User: The target is a DUF4440 domain-containing protein from Actinacidiphila: MGMDQVALEAALHDAEQRLQAAVRAGDAQELDRLLDDRVIYTGPDGSTMTKEEDLGAHRSRALAVEVFDQQDLHVTVVDSTGITRVLARLEGTAGGHPFKARLRYTRTWIHADGSWRVLAAHASAVPDLG

The starting minibinder has 70 residues: LNAIFDLFSPEEKRSYLAIVHFMAKTAIRREYKEAKENGEPEEALKAIQEAREYLVKMYKFYLKEVDKEE

Predicted structure:
């Protein structure tokens, strides 16, 4: 490994922020760079989306996230494996229907060829109890 | 675990339903495409279509139930 622990953690923190910005922008080109081709995203009901389905949803605006307000973030790095755990309030549209929800994401990242890419992600809905 | 869902406001429930409906439809669409590409029999394709129709019915049903909470 060519980078020390602190540098890898900082790079993962940066990658997570770039991912959130790309989601807010619907930037499928940047998402393509941040997602491993093998990524599977699992939603709150256990349904899954592939990388190409996720990119397609952003390109078509079938999924549009106008607000991604990070409320909490934890970053863990073990060797070439990274975990980001994010609590965020999101607003946008999905399939033409508006949503405003608080979600907790767990993302598993791999570090390869000098960059972090998402290999797996899960989201759970969290009530906003005030 | 119905008690956990009761912690959500009606607006949050509608948001949750919109998100999961979108994701579930995406997954069923993929299942149909794969079954068709694999040459699966017509009855398998029909079963996937029926699951899709059921998903739409359940989404509409749950939205009505949420509206009753107001």
């Amino acid at each position: 490994m060519g980078m020390d622990q602190v540098a890898l953690e900082a790079a993962l923190h940066d990658a997570e922020q770039r991912l959130q910005a790309a989601v807010r922008a619907g930037d499928a080109q940047e998402l393509d760079r941040l997602l491993d081709d093998r990524v599977i995203y699992t939603g709150p009901d256990g349904s899954t989306m592939t990388k190409e389905e996720d990119l397609g949803a952003h390109r078509s605006r079938a999924l549009a996230v106008e607000v991604f307000d990070q409320q909490d973030l934890h970053v863990t790095v073990v060797d070439s494996t990274g975990i980001t755990r994010v609590l965020a309030r999101l607003e946008g549209t999905a399939g033409g229907h508006p949503f405003k929800a608080r979600l907790r994401y767990t993302r598993t990242w791999i570090h390869a060829d000098g960059s972090w890419r998402v290999l797996a992600a899960h989201a759970s809905a969290v009530p906003d109890l005030g | 675990l119905n008690a956990i869902f009761d912690l959500f406001s009606p607006e949050e429930k509608r948001s949750y339903l919109a998100i999961v409906h979108f994701m579930a439809k995406t997954a069923i669409r993929r299942e149909y495409k794969e079954a068709k590409e694999n040459g699966e029999p017509e009855e398998a394709l029909k079963a996937i279509q029926e699951a899709r129709e059921y998903l739409v019915k359940m989404y509409k049903f749950y939205l009505k139930e949420v509206d009753k909470e107001e």

Where do they meet?

Expert: The binder's second helix lies across target strands bearing Tyr41, Met49 and Phe99, reaching from the target's Pro127 and Asp128 at one end to its Glu53 at the other. The binder's first helix and the following loop sit beside that proline. All structures and outcomes here, whether gains, losses or ties, are computed rather than measured.

User: Binder Leu7, in the first helix, rests on the target's Pro127. How would L7F change engagement?

Expert: Predicted engagement is about the same. Phenylalanine only grazes Pro127, so the extra bulk seems to add little. The starting sequence remains the working design.

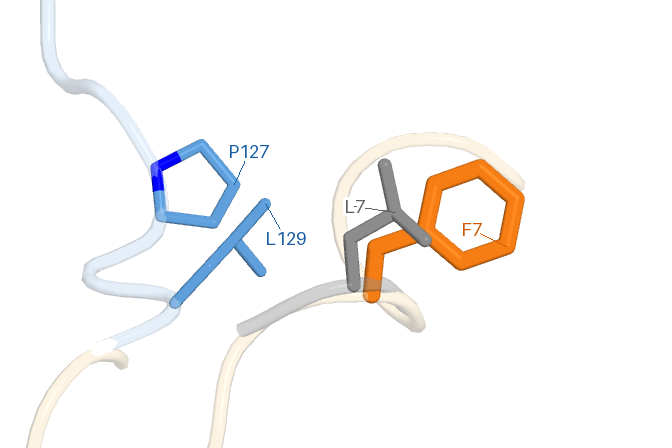
L7F beside target Pro127 and Leu129, with the old side chain gray, the new one orange and target residues blue. The close-ups each come from a single predicted structure, whose polar contacts are dashed; only those that persist from model to model count as bonds in the text.

User: In the second helix, Ala18 brushes the target's Ala94, His97 and Pro98, while Ile19 packs against its Phe99. Does A18V with I19R weaken the interaction?

Expert: Yes, the predicted loss is large, and no reliable pose emerges. A charge beside an aromatic patch may be costly, though the substitutions cannot be separated here.

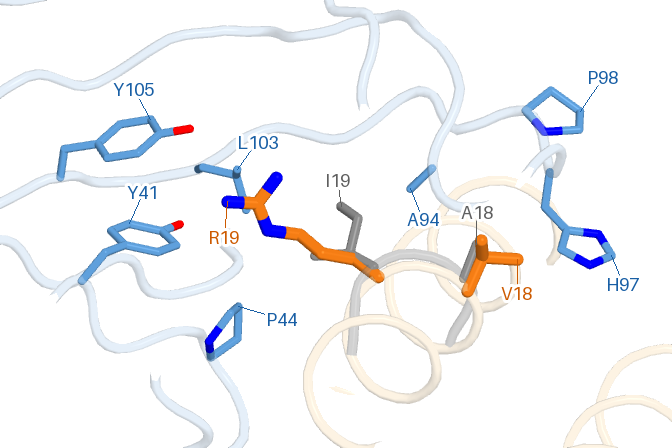
A18V and I19R, overlaid on the working design's pose, near target Tyr41, Pro44, Ala94, His97 and Pro98.

User: Binder Glu12 touches the target's Pro127 and Asp128, hydrogen bonding to the aspartate's backbone despite their like charges. Ala24 skims target Asp45 and Ser47. Is binding diminished with E12K and A24G?

Expert: Yes, predicted binding is diminished. Lys12 forms a salt bridge with Asp128 but loses the backbone bond and Pro127, and Gly24 only grazes Ser47. Binder Leu7 and Val20 also lose their proline contacts. The lost bond may matter, or glycine may loosen the helix.

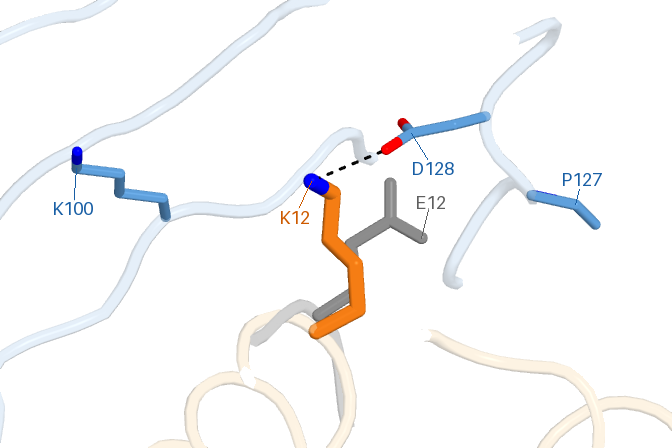
E12K with target Lys100, Pro127 and Asp128.

User: Binder Phe22 spans the target's Met49, Ala57, Ala62, Leu63, Ala94 and Gly95. What happens with F22I, plus A18I at the lightly touching alanine?

Expert: Modelled engagement weakens. Ile22 keeps only Ala94, although Ile18 now packs on target Ala94 and His97, and binder Glu11 meets target Lys100. Lost ring contacts or crowding at 18 could be responsible.

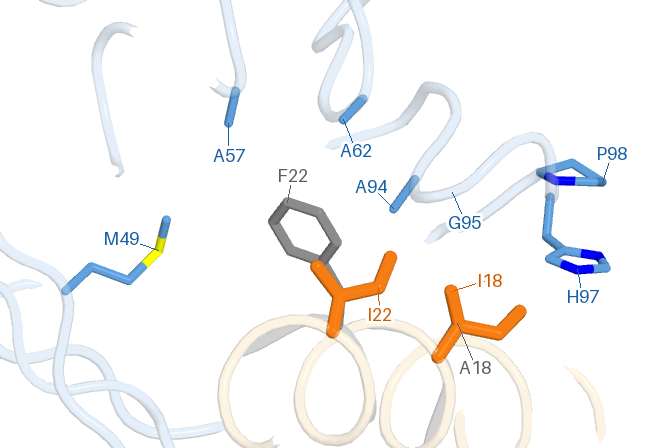
F22I and A18I among target Met49, Ala57, Ala62, Ala94, Gly95, His97 and Pro98.

User: Binder Arg30 hydrogen bonds to the target's Thr48, including its backbone, packs against Thr50 and forms a salt bridge with Glu53. Glu11 just reaches target Lys100. Does E11Q with R30K weaken the interaction?

Expert: Yes, sharply in the prediction, which cannot place the binder with confidence. Lysine keeps the charge but lacks arginine's branched array of hydrogen bond donors. That is a plausible cause, although E11Q may contribute.

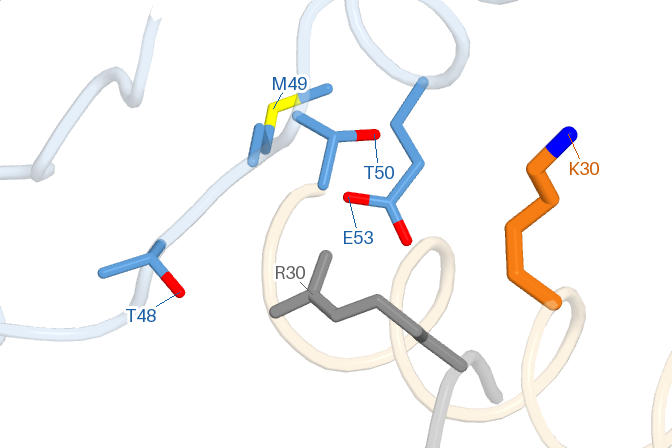
R30K with target Thr48, Met49, Thr50 and Glu53.

User: Binder Val20 sits against the target's Pro44 and Asp45, and Thr26 against its Met49 and Glu53. Is binding diminished with V20F and T26I?

Expert: No, it is computed to be roughly undiminished. Phe20 keeps both neighbors, Ile26 keeps only Glu53, and binder Met23 loses target Gly43. Added hydrophobic bulk apparently brings no net benefit, and neither substitution is kept.

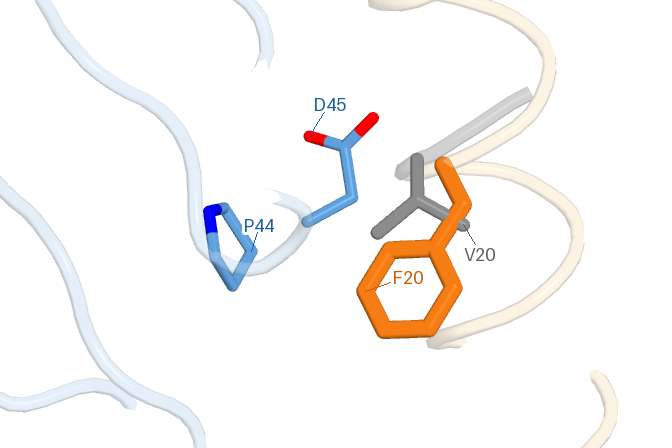
V20F with target Pro44 and Asp45.

User: How would I19N alone, at the isoleucine against target Phe99, change engagement?

Expert: Predicted engagement falls steeply, leaving no trustworthy pose. Asparagine is similar in size but polar, so this spot probably needs a nonpolar side chain. That would also fit the design containing I19R.

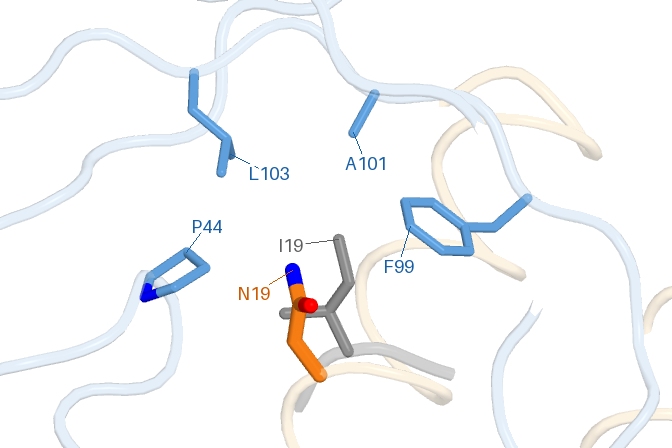
I19N with target Pro44, Phe99, Ala101 and Leu103.

User: Does F22V, which replaces the ring reaching from target Met49 to Gly95, weaken the interaction?

Expert: No, the modelled interaction is essentially unaffected, though valine touches only the target's Leu63 and Ala94. The ring seems dispensable despite its reach, which shifts suspicion toward A18I in the earlier pair without proving it. Phe22 stays in the working design.

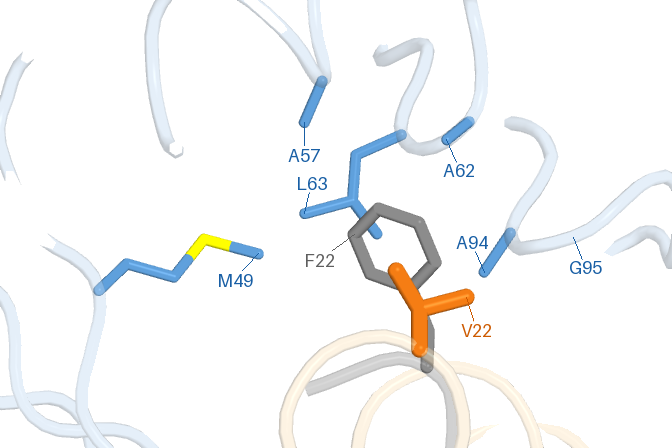
F22V among target Met49, Ala57, Ala62, Leu63, Ala94 and Gly95.

User: Is binding diminished by R30A, at the arginine linking target Thr48, Thr50 and Glu53?

Expert: Yes, predicted binding is greatly diminished, and the binder's placement becomes uncertain. Alanine can supply neither the side-chain hydrogen bonds nor the salt bridge, which suggests that this polar network anchors the helix.

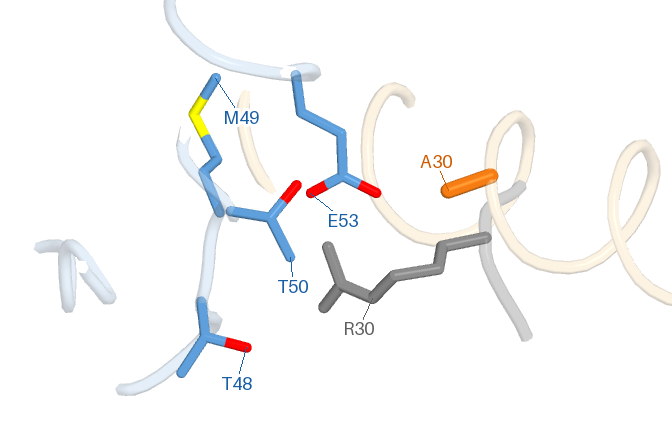
R30A with target Thr48, Met49, Thr50 and Glu53.

User: Binder Met23 nestles among the target's Tyr41, Gly43, Ser47, Thr48 and Met49. How would M23Y change engagement?

Expert: It is expected to weaken engagement. Tyrosine retains only Gly43 and Met49, and binder Val20 loses target Pro44, although binder Tyr59 gains a hydrogen bond to target His97. A rigid ring probably follows this surface less well than flexible methionine.

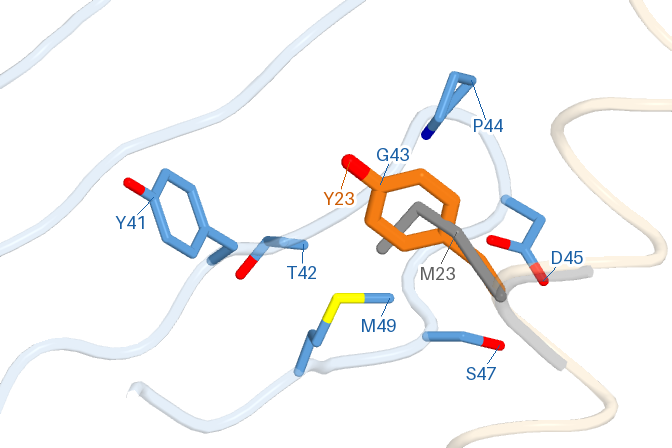
M23Y with target Tyr41, Gly43, Pro44, Ser47 and Met49.

User: Does I19V with M23L, at the residues facing target Phe99 and the Tyr41 to Met49 stretch, weaken the interaction?

Expert: Yes, the computed interaction weakens. Val19 still meets Phe99, while Leu23 holds only Tyr41 and Met49. Both remain hydrophobic, so shape and reach are the likely issue, though either substitution could be responsible.

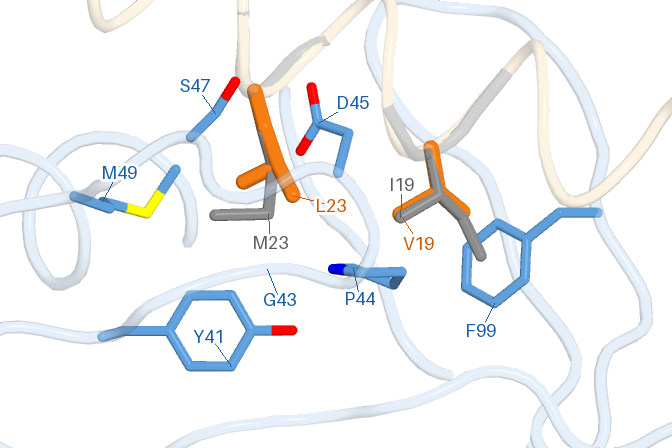
I19V and M23L with target Tyr41, Gly43, Ser47, Met49 and Phe99.

User: Binder Tyr16 lies against the target's Pro44 and Ala125. Is binding diminished in the Y16F variant?

Expert: No, predicted binding holds about level. Phenylalanine keeps Pro44 and loses Ala125, so the hydroxyl appears unnecessary. The substitution is not carried forward.

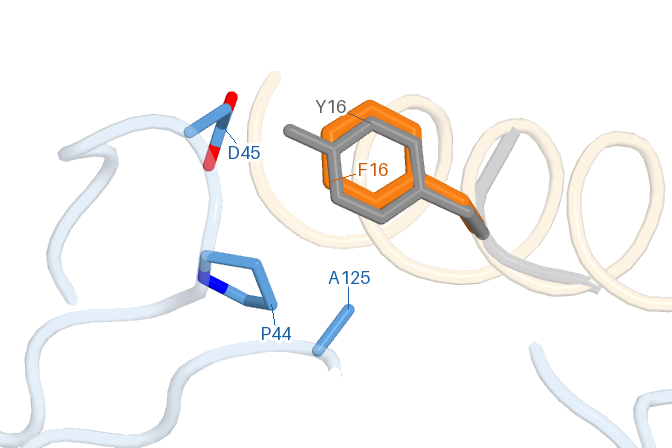
Y16F with target Pro44, Asp45 and Ala125.

User: How would Y16E at that same tyrosine, together with L7F beside target Pro127, change engagement?

Expert: It weakens in the model. Phe7 packs on Pro127, and Glu16 keeps target Ala125, but both it and binder Val20 lose target Pro44. Since L7F alone is neutral, glutamate is the likelier cause, perhaps because a ring covers the proline better than a charged group.

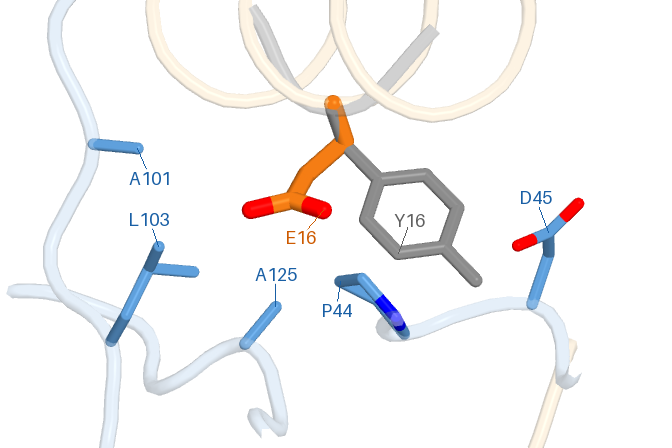
Y16E with target Pro44, Asp45, Ala101, Leu103 and Ala125.

User: Binder Ala18 borders target His97, and Arg30 bonds to target Thr48 and Glu53. Does A18K with R30W weaken the interaction?

Expert: Yes, the prediction is much poorer and offers no dependable binding arrangement. Tryptophan cannot form the salt bridge, consistent with the other Arg30 replacements. The share due to A18K is unknown.

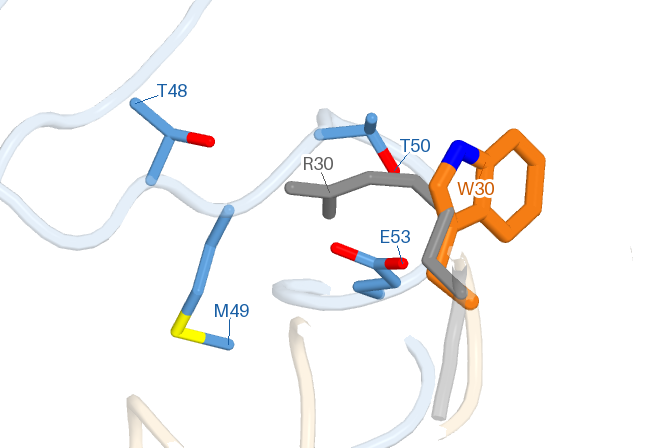
R30W, overlaid on the working design's pose, with target Thr48, Met49, Thr50 and Glu53.

User: Phe8, in the binder's loop, covers the target's Ala125, Val126 and Pro127. Is binding diminished with F8L?

Expert: No, expected binding is about the same. Leucine keeps only Pro127, which binder Ile4 now also touches, perhaps compensating. Binder Arg30 loses its bond to the backbone of target Thr48, so that bond alone may be expendable. The working design is still the starting sequence.

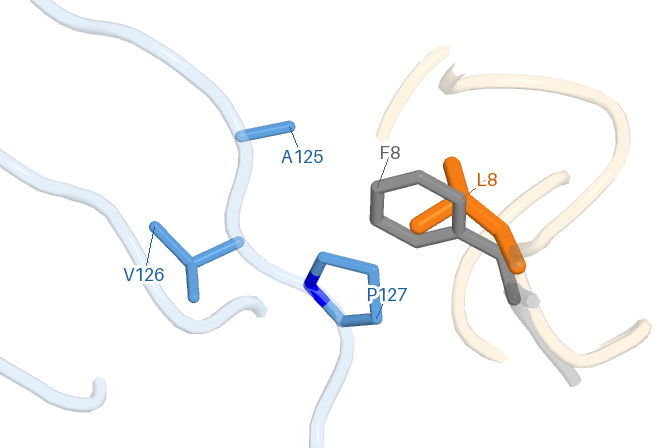
F8L with target Ala125, Val126 and Pro127.

User: How would V20T, at the valine against target Pro44 and Asp45, change engagement?

Expert: It strengthens predicted engagement, and this becomes the working design. Threonine touches the same residues, so the contacts do not explain the gain. A hydroxyl may suit the aspartate's polar surroundings, but no new hydrogen bond appears.

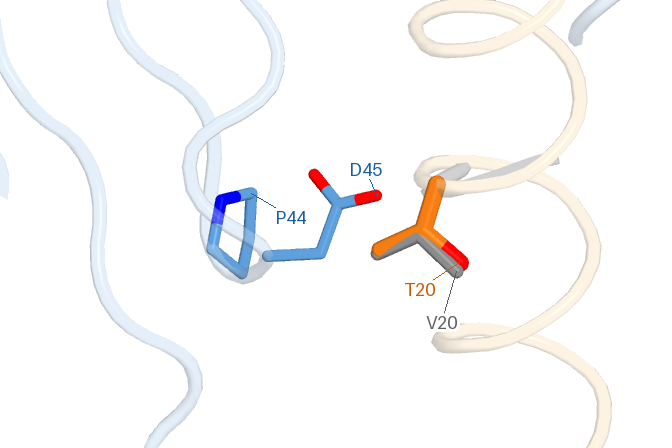
V20T with target Pro44 and Asp45.

User: Binder His21 has no consistent target contact, and Ala24 skims target Asp45 and Ser47. Does adding H21K and A24K weaken the interaction?

Expert: No, the modelled interaction tightens, and both join V20T in the working design. Lys24 packs against Asp45 and forms a salt bridge with it. Lys21 grazes target His97, while binder Tyr59 loses its packing there. The salt bridge is a plausible reason, but neither lysine is tested alone.

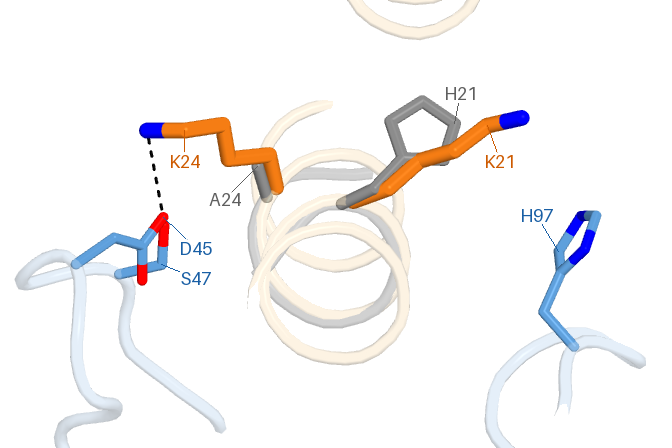
H21K and A24K with target Asp45, Ser47 and His97.

User: Ile4, in the binder's first helix, makes no lasting target contact. Is binding diminished with I4V?

Expert: No, predicted binding is essentially unchanged. Valine also stays clear of the target, which probably explains the tie, and Ile4 is retained.

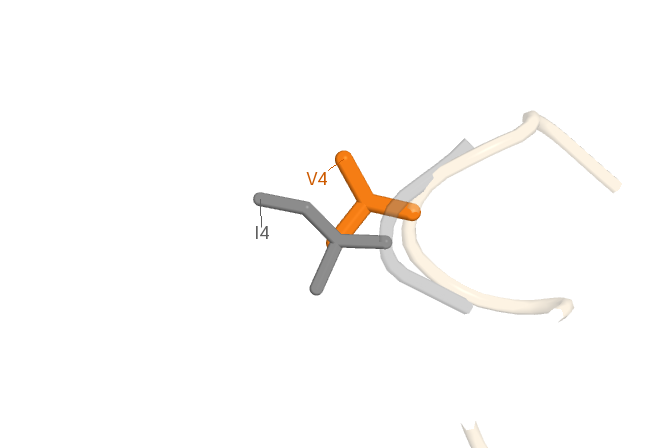
I4V, with no target residue close enough to be drawn.

User: Which design is best overall?

Expert: The one carrying V20T, H21K and A24K, which is predicted to improve on the start and has a confidently modelled interface: LNAIFDLFSPEEKRSYLAITKFMKKTAIRREYKEAKENGEPEEALKAIQEAREYLVKMYKFYLKEVDKEE

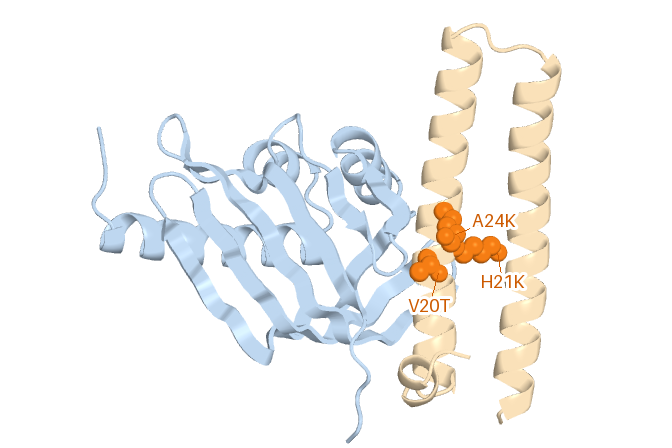
The final complex, with the target pale blue, the binder pale orange and side chains that differ from the start as orange spheres.

User: What does this target want from a binder?

Expert: The predictions favor a helix anchored by Ile19 against the target's Phe99, flexible Met23 between its Tyr41 and Met49, and Arg30 bonding to its Thr48 and Glu53. Beside target Asp45, they favor threonine at binder position 20 and lysine at 24, the latter tested only together with Lys21. An aromatic ring at 16 suits target Pro44, while positions 4, 7, 8 and 22 each tolerate another hydrophobic residue.

They argue against polar or charged residues at 19, replacing Arg30, a ring at 23 and probably glutamate at 16. Enlarging Ala18, or pairing E12K with A24G, also looks unfavorable, though that evidence comes only from combined substitutions.